Tuning a helical minibinder against an anti-anti-sigma factor

The surface this binder covers runs across several beta strands, the loops beside them and a neighboring helical stretch, mixing greasy side chains with charged ones. It belongs to an anti-anti-sigma factor from Gammaproteobacteria. The binder is a 67-residue miniprotein that meets it with two helices.

Target: MPSGHILFAVHNGTYVLKFTGEIRAPMCATLDNFLDKMFNDNQIAAILIDLTETEYIDSTALGLIAKTSVFLQMHNHRKPIILSTNPDISRILESMGFDQVFIILDCECHEECLNELPEIEPSEHEMMEKVIAAHRVLMGLSEQNQATFKSLVEALELEQQAQGEDKI

Starting binder: SDSDEEEELRELVRLFRSLLRLLARAKREEAAGGSSEDIREAIEVLTAYLEIVAALIEAALERRERR

Folding the sequences together gives this model.
């Protein structure tokens, strides 16, 4: 079976769901069960759906994702966000009217299209160190961020173990 | 396992850079007078996702240095 994965993280009431690979109906029972649990969290402030590594997603999964817009609208009158890079997926989302109930952000950042961004291009290691240092400053502002940080890492590691391949 | 950990870090850094570019685009759109509530909410949520990814990168670097 082509592999697909659904990962999640929670940070300060923001739920992030990341879909990778091919998302098909057999995975939808797991997704539906997770959404039910998520919808019972009264501290939800925002939802982000990351489809940037999604190769295929069927209408059953899209129907379940659509439930997040109904929930969040009723909960706090906000729209969830969808990140998309694949133009075919973006067209399907628009054809189904998702652009009216989601904030859809088209991520078209491919090497050929982004030839100007880097002010500096330090080594990969140096860049990672700067990212971590900046984040430590931001996290020092809130003890809640530290607690969410541990929960996030545990959740991603649990999903990796369930899939047997992913380390994130 | 060392190459797997390095690939994990590389993927996380790629994601972080993609999110930074998307955030920069959203901020340019806000500055250009597209000051809808939707774009401001998107900026907030993208910032939260960046913090999540940065935390994952930090954790991965700490695991790598502790082995």
């Amino acid at each position: 079976m082509p592999s697909g994965h659904i990962l999640f993280a929670v940070h300060n009431g923001t739920y992030v769901l990341k879909f990778t690979g091919e998302i098909r109906a057999p995975m939808c029972a797991t997704l539906d069960n997770f959404l039910d649990k998520m919808f019972n969290d009264n501290q939800i402030a925002a939802i982000l759906i990351d489809l940037t590594e999604t190769e295929y997603i069927d209408s059953t999964a899209l129907g379940l994702i659509a439930k997040t817009s109904v929930f969040l609208q009723m909960h706090n009158h906000r729209k969830p966000i969808i990140l998309s890079t694949n133009p075919d997926i973006s067209r399907i989302l628009e054809s189904m009217g998702f652009d009216q109930v989601f904030i859809i952000l088209d991520c078209e950042c491919h090497e050929e299209c982004l030839n100007e961004l880097p002010e500096i291009e330090p080594s990969e290691h140096e860049m990672m160190e700067k990212v971590i240092a900046a984040h430590r400053v931001l996290m020092g502002l809130s003890e809640q961020n530290q607690a969410t940080f541990k929960s996030l890492v545990e959740a991603l590691e649990l999903e990796q173990q369930a899939q047997g391949e992913d380390k994130i | 396992s060392d190459s797997d950990e390095e690939e994990e870090l590389r993927e996380l850094v790629r994601l972080f850079r993609s999110l930074l570019r998307l955030l920069a685009r959203a901020k340019r759109e806000e500055a250009a007078g597209g000051s809808s509530e939707d774009i401001r909410e998107a900026i907030e949520v993208l910032t939260a996702y960046l913090e999540i990814v940065a935390a994952l990168i930090e954790a991965a670097l700490e695991r790598r240095e502790r082995r």

All the structures and outcomes here are computed, not measured. Each round makes one swap in the incumbent, the best design so far. The swapped residue is always the binder's, and the partners it touches are the target's.

We begin with Arg25 to Glu, on the first helix, where the arginine hydrogen-bonds to the backbone of Asp106. Predicted affinity falls below that of the starting design, which stays the incumbent. The variant has no reliable pose to inspect, but glutamate cannot donate that hydrogen bond, and it would probably bring negative charge near an aspartate.

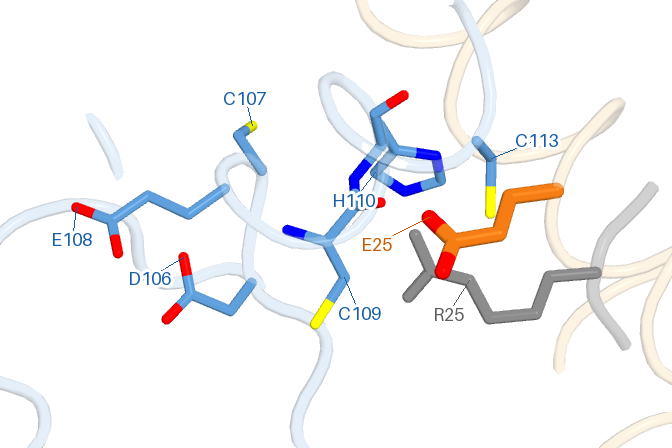
Arg25 to Glu beside the target's Asp106 and Cys107, with the old side chain gray, the new one orange and target residues blue. The close-ups each come from a single predicted structure, whose polar contacts are dashed; the discussion ignores those that don't recur across predictions.

Next is Glu41 to Tyr, on the second helix. The glutamate lies against Arg78 and forms a salt bridge with it. This swap is predicted to stabilize the complex greatly, and it is carried forward. The binder repositions, with the tyrosine nestling among Ala46, Arg78, Ile81 and Ile103 and hydrogen-bonding to the backbone of Lys79. A ring that covers this largely nonpolar patch while anchoring its hydroxyl seems worth much more than the salt bridge.

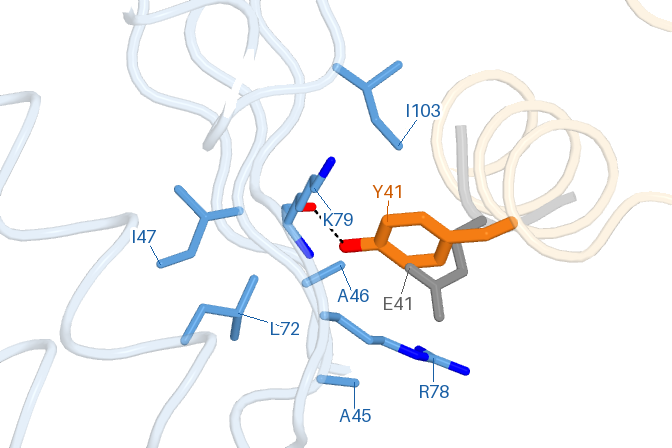
Glu41 to Tyr among the target's Ala46, Arg78, Lys79 and Ile103.

Glu51 to Met changes a second-helix residue that rests on His11 and hydrogen-bonds to it. Honestly, the modelled mutant looks like a step backward. Methionine touches His11 and Asn145 but loses the hydrogen bond, a likely cost. As the pose moves, the binder's Phe16 also leaves the target's Val131.

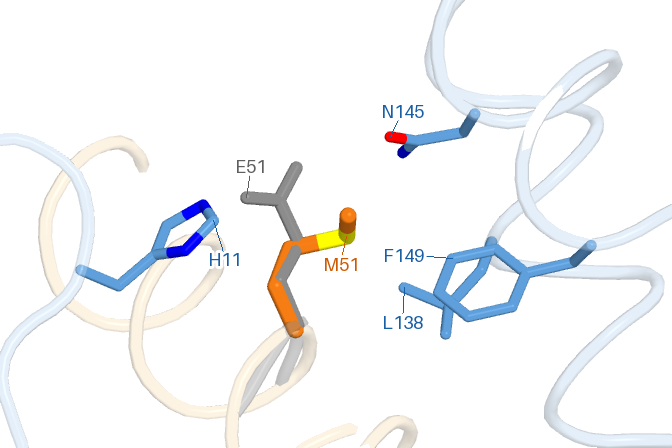
Glu51 to Met near the target's His11 and Asn145, with the old binder overlaid on the new pose.

Ser18 to Met replaces a small first-helix residue that only grazes Cys109. Binding is predicted to improve, and this variant becomes the incumbent. Methionine reaches Thr52 and Cys107, and in the adjusted pose the binder's Arg14 pairs with the target's Glu53. The long, flexible side chain probably fills space that serine leaves empty.

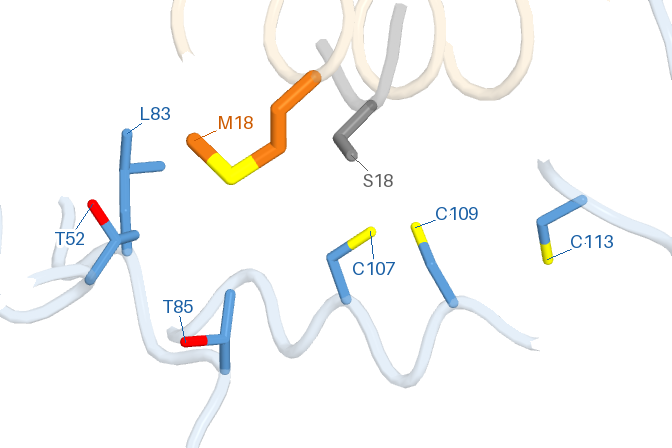
Ser18 to Met with the target's Thr52, Cys107 and Cys109.

Glu37 to Asp shortens a second-helix residue with no consistent partner. The binder is expected to bind about as well as the incumbent, so the swap is not kept. Aspartate gains a salt bridge to Arg78, but the pose shifts and two others break: the binder's Glu44 with that same arginine, and its Arg14 with the target's Glu53. Gains and losses appear to cancel.

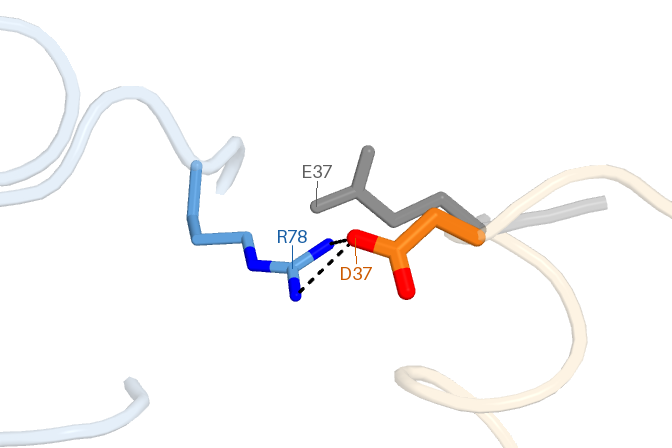
Glu37 to Asp beside the target's Arg78, with the old binder overlaid on the new pose.

Glu51 to Leu returns to the glutamate that hydrogen-bonds to His11. Predicted affinity is lower than the incumbent's. Leucine still leans on the histidine in a shifted pose, but as with methionine, nonpolar contact apparently cannot replace the polar one.

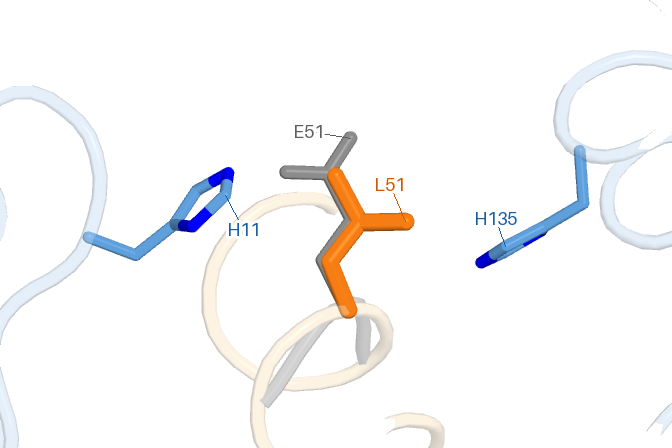
Glu51 to Leu near the target's His11 and His135, with the old binder overlaid on the new pose.

Val45 to Leu adds one carbon to a second-helix residue seated on Leu48 and Ile81. The model has this swap destabilizing the complex severely. Leucine keeps both partners and adds Ala46, yet the binder is displaced. The likely trouble is shape: valine already fits these strand residues, and a longer side chain may prop the helix out of position.

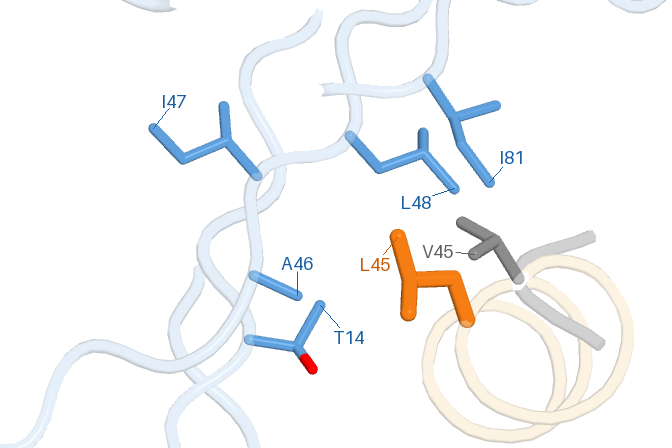
Val45 to Leu against the target's Ala46, Leu48 and Ile81.

Glu51 to Asn puts a shorter, neutral polar group in place of His11's hydrogen-bond partner. The computed result is a step down. Asparagine touches His11 and Met127, and the shifted binder brings its own Leu50 onto Met127 too, but the hydrogen bond is gone. All three replacements lose that bond, which suggests that glutamate's reach and charge both suit the histidine.

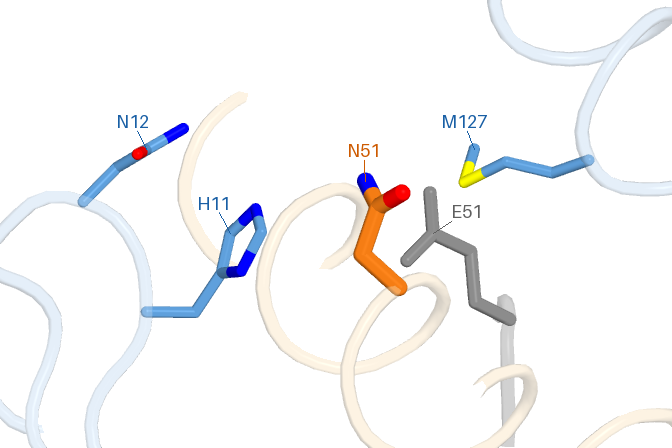
Glu51 to Asn with the target's His11 and Met127.

Leu19 to Arg puts a charge at a first-helix position that just brushes Leu83. For this variant, predicted binding deteriorates. Arginine forms a salt bridge with Asp50, hydrogen-bonds to Thr52 and lies on Leu83, but it also sits near the positive Lys18. The pose changes, pulling the binder's Met18 off Thr52 and Cys107 and its Leu46 off Leu105. Repulsion and lost packing probably outweigh the new contacts, including those the second helix picks up at the target's Ser151 and Leu152.

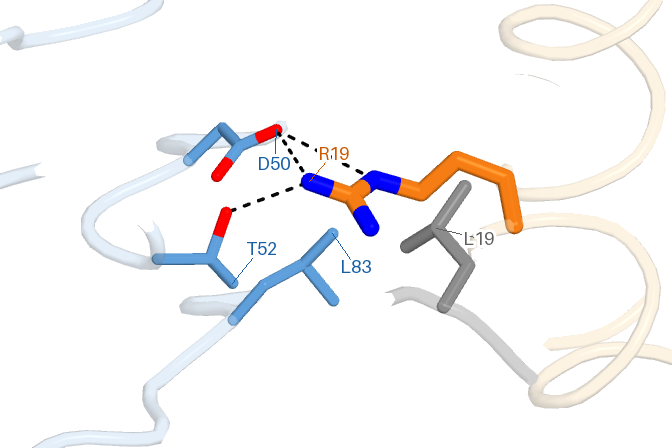
Leu19 to Arg among the target's Asp50, Thr52 and Leu83.

Ala48 to Thr enlarges a second-helix residue that sits against Thr14. The expected result is a loss of affinity. Threonine touches His11 as well as Thr14, but the binder moves, its Glu44 losing the salt bridge to Arg78 and its Glu51 no longer packing against His11. There seems to be little room for a branched side chain here.

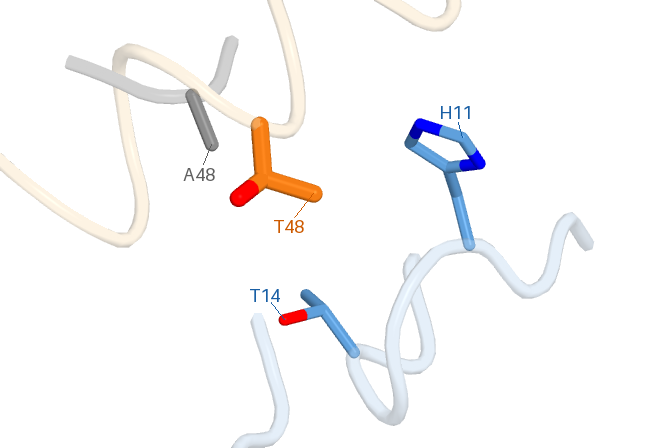
Ala48 to Thr beside the target's His11 and Thr14.

Tyr49 to Gln removes a second-helix ring that lies across Val16, Leu48, Asp50 and Leu83 and hydrogen-bonds to Asp50. Predicted affinity drops far below the incumbent's. The model cannot place the variant with confidence, so the reason has to be inferred from what is removed. Glutamine can form hydrogen bonds, but it lacks a broad, flat face to cover those hydrophobic residues.

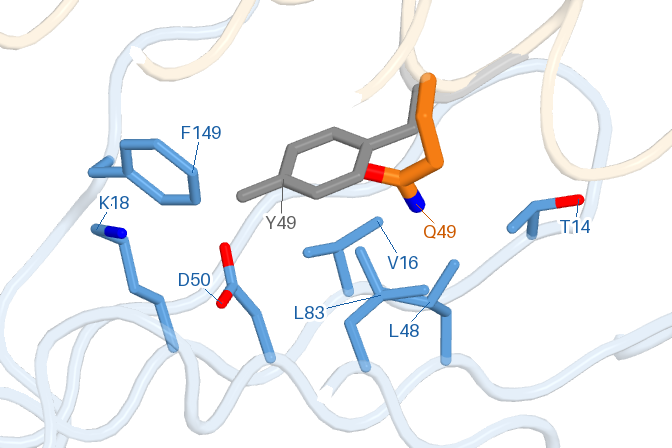
Tyr49 to Gln near the target's Val16, Leu48, Asp50 and Leu83, with the variant overlaid on the earlier design's pose.

Leu15 to Val trims a first-helix residue in only glancing contact with Lys18, Asp50 and Thr52. The swap is computed to destabilize the complex. The pose shifts, and valine merely skims Lys18 and Glu53. It offers this polar patch nothing to pair with and is less at home in a helix than leucine, either of which may contribute.

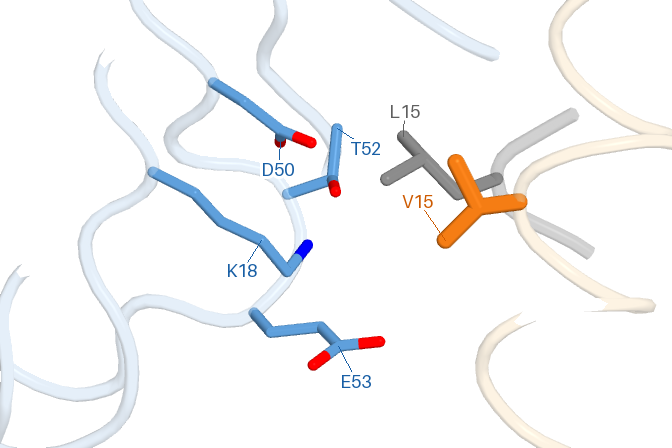
Leu15 to Val near the target's Lys18, Asp50, Thr52 and Glu53.

Ala54 to Tyr adds a large ring at a second-helix position that has no stable contact in the incumbent. In the prediction it looks like a wash, and the alanine stays. The pose moves, but tyrosine finds no lasting partner either, so its bulk presumably goes unused.

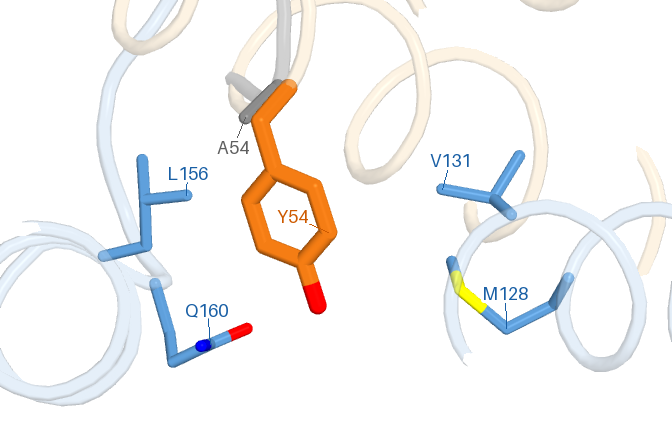
Ala54 to Tyr near the target's Met128, Val131 and Leu156, with the old binder overlaid on the new pose.

Ala54 to Pro alters the same unengaged alanine. Binding is predicted to weaken. Proline does touch His135 and Leu152, so the contacts don't explain the decline. A plausible cause is the backbone, since proline lacks the amide hydrogen a helix needs and tends to kink it.

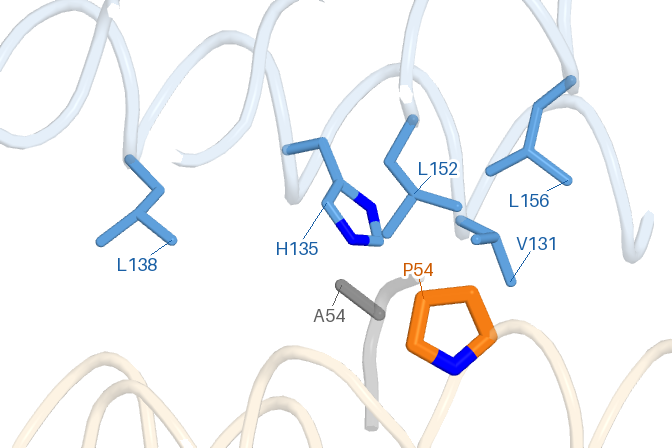
Ala54 to Pro with the target's His135 and Leu152.

Leu15 to Lys revisits the leucine that hovers by Lys18, Asp50 and Thr52. The model predicts a gain in affinity, making this the new incumbent. Lysine forms salt bridges with Asp50 and Glu53 and a hydrogen bond to Thr52. Elsewhere, the binder's Glu6 and Arg10 gain hydrogen bonds to Asn145, and its Arg17 settles on Leu152. A long, positive side chain seems to supply what neither leucine nor valine can offer this acidic patch.

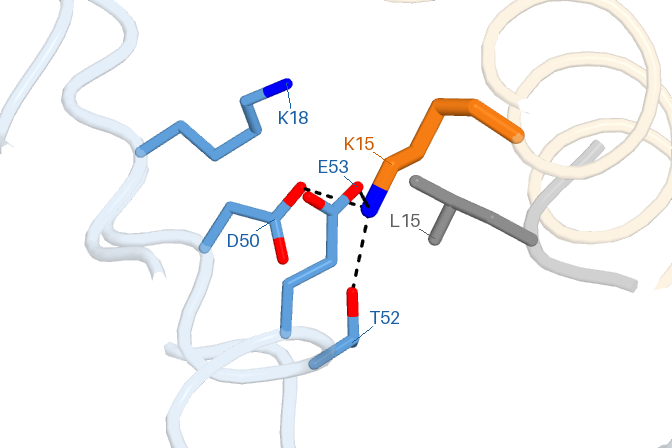
Leu15 to Lys with the target's Lys18, Asp50, Thr52 and Glu53.

Arg21 to Ile replaces a first-helix residue that lies on Cys109 and Leu114 and hydrogen-bonds to the backbone of Cys113. Predicted affinity holds about level, and the incumbent stands. Isoleucine makes only faint contact with Cys113 and Glu116, so the arginine's interactions may contribute less than their appearance suggests.

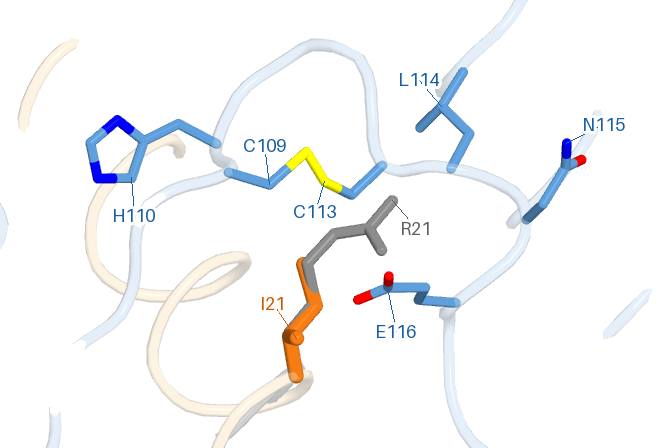
Arg21 to Ile beside the target's Cys109, Cys113, Leu114 and Glu116.

Arg64 to Glu reverses a charge near the end of the second helix, where arginine rests on Val137. The modelled complex is destabilized. The pose rearranges, leaving the new glutamate close to the like-charged Glu124. The binder's first helix picks up Met127 and Glu121, but its Glu6 loses Leu141 and Asn145, and its Leu9 loses Val137. Both the repulsion and those lost contacts could be responsible.

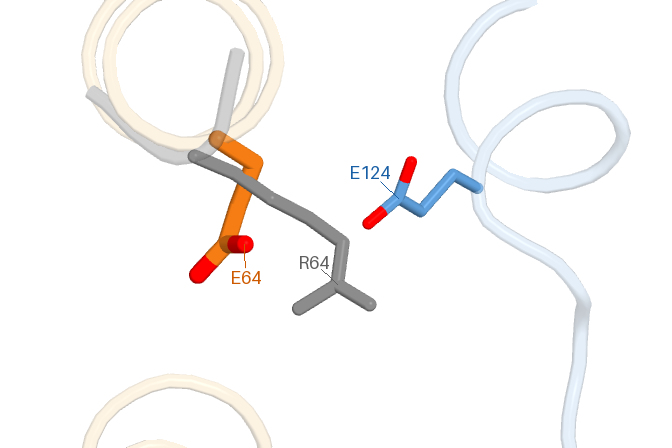
Arg64 to Glu beside the target's Glu124, with the old binder overlaid on the new pose.

Leu9 to Phe enlarges a first-helix residue tucked against Ala134, Val137 and Leu138. As modelled, this mutant looks like a setback. Phenylalanine holds no steady contact, and in the altered pose the binder's Glu6 and Arg10 lose their hydrogen bonds to Asn145. Its Arg64 gains a salt bridge to Glu124, evidently not enough to compensate. The rigid ring is probably too bulky for the spot leucine occupies.

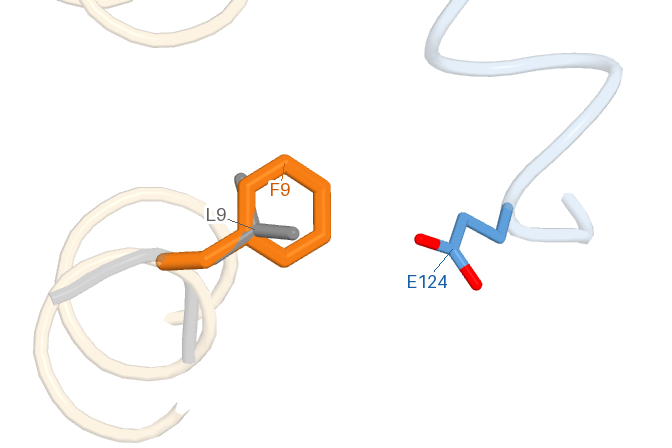
Leu9 to Phe with the target's Glu124, with the old binder overlaid on the new pose.

The best design overall carries Glu41 to Tyr, Ser18 to Met and Leu15 to Lys. It is predicted to bind far better than the starting design, with a confidently modelled interface.

Final binder: SDSDEEEELRELVRKFRMLLRLLARAKREEAAGGSSEDIRYAIEVLTAYLEIVAALIEAALERRERR

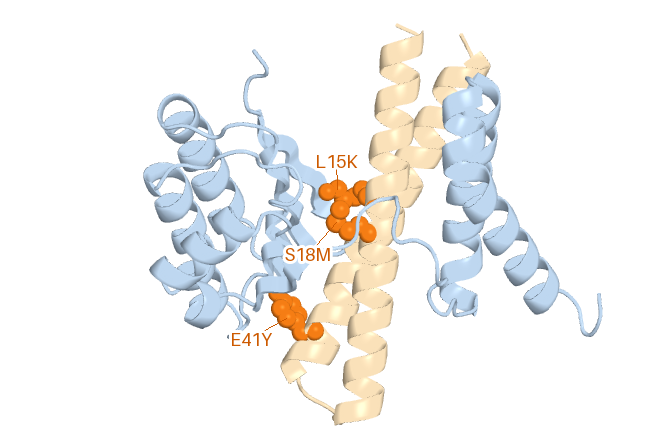
The final complex, with the target pale blue, the binder pale orange and the side chains that differ from the start as orange spheres.

The predictions favor a binder whose second helix fits closely over the target's strands. Binder positions 41, 45 and 49 matter most: a tyrosine by the target's Arg78, Ile81 and Ile103, a compact valine on Leu48 and Ile81, and another tyrosine that covers hydrophobic strand residues while bonding to Asp50. Alongside them, the binder does best with a small residue at 48 and a glutamate at 51 for the target's His11.

On the first helix, the predictions favor lysine at 15 for the target's Asp50 and Glu53, methionine at 18 for Thr52 and Cys107, leucine at 9 for the hydrophobic face around Val137, and arginine at 25 for the backbone of Asp106. Binder positions 21, 37 and 54 tolerate some change. The things to avoid are extra bulk at 9, 45 or 48, glutamate at 25 or 64, arginine at 19 beside the target's Lys18, and proline within the helix at 54. On this surface, a new contact seems to pay only when the main packing interactions survive it.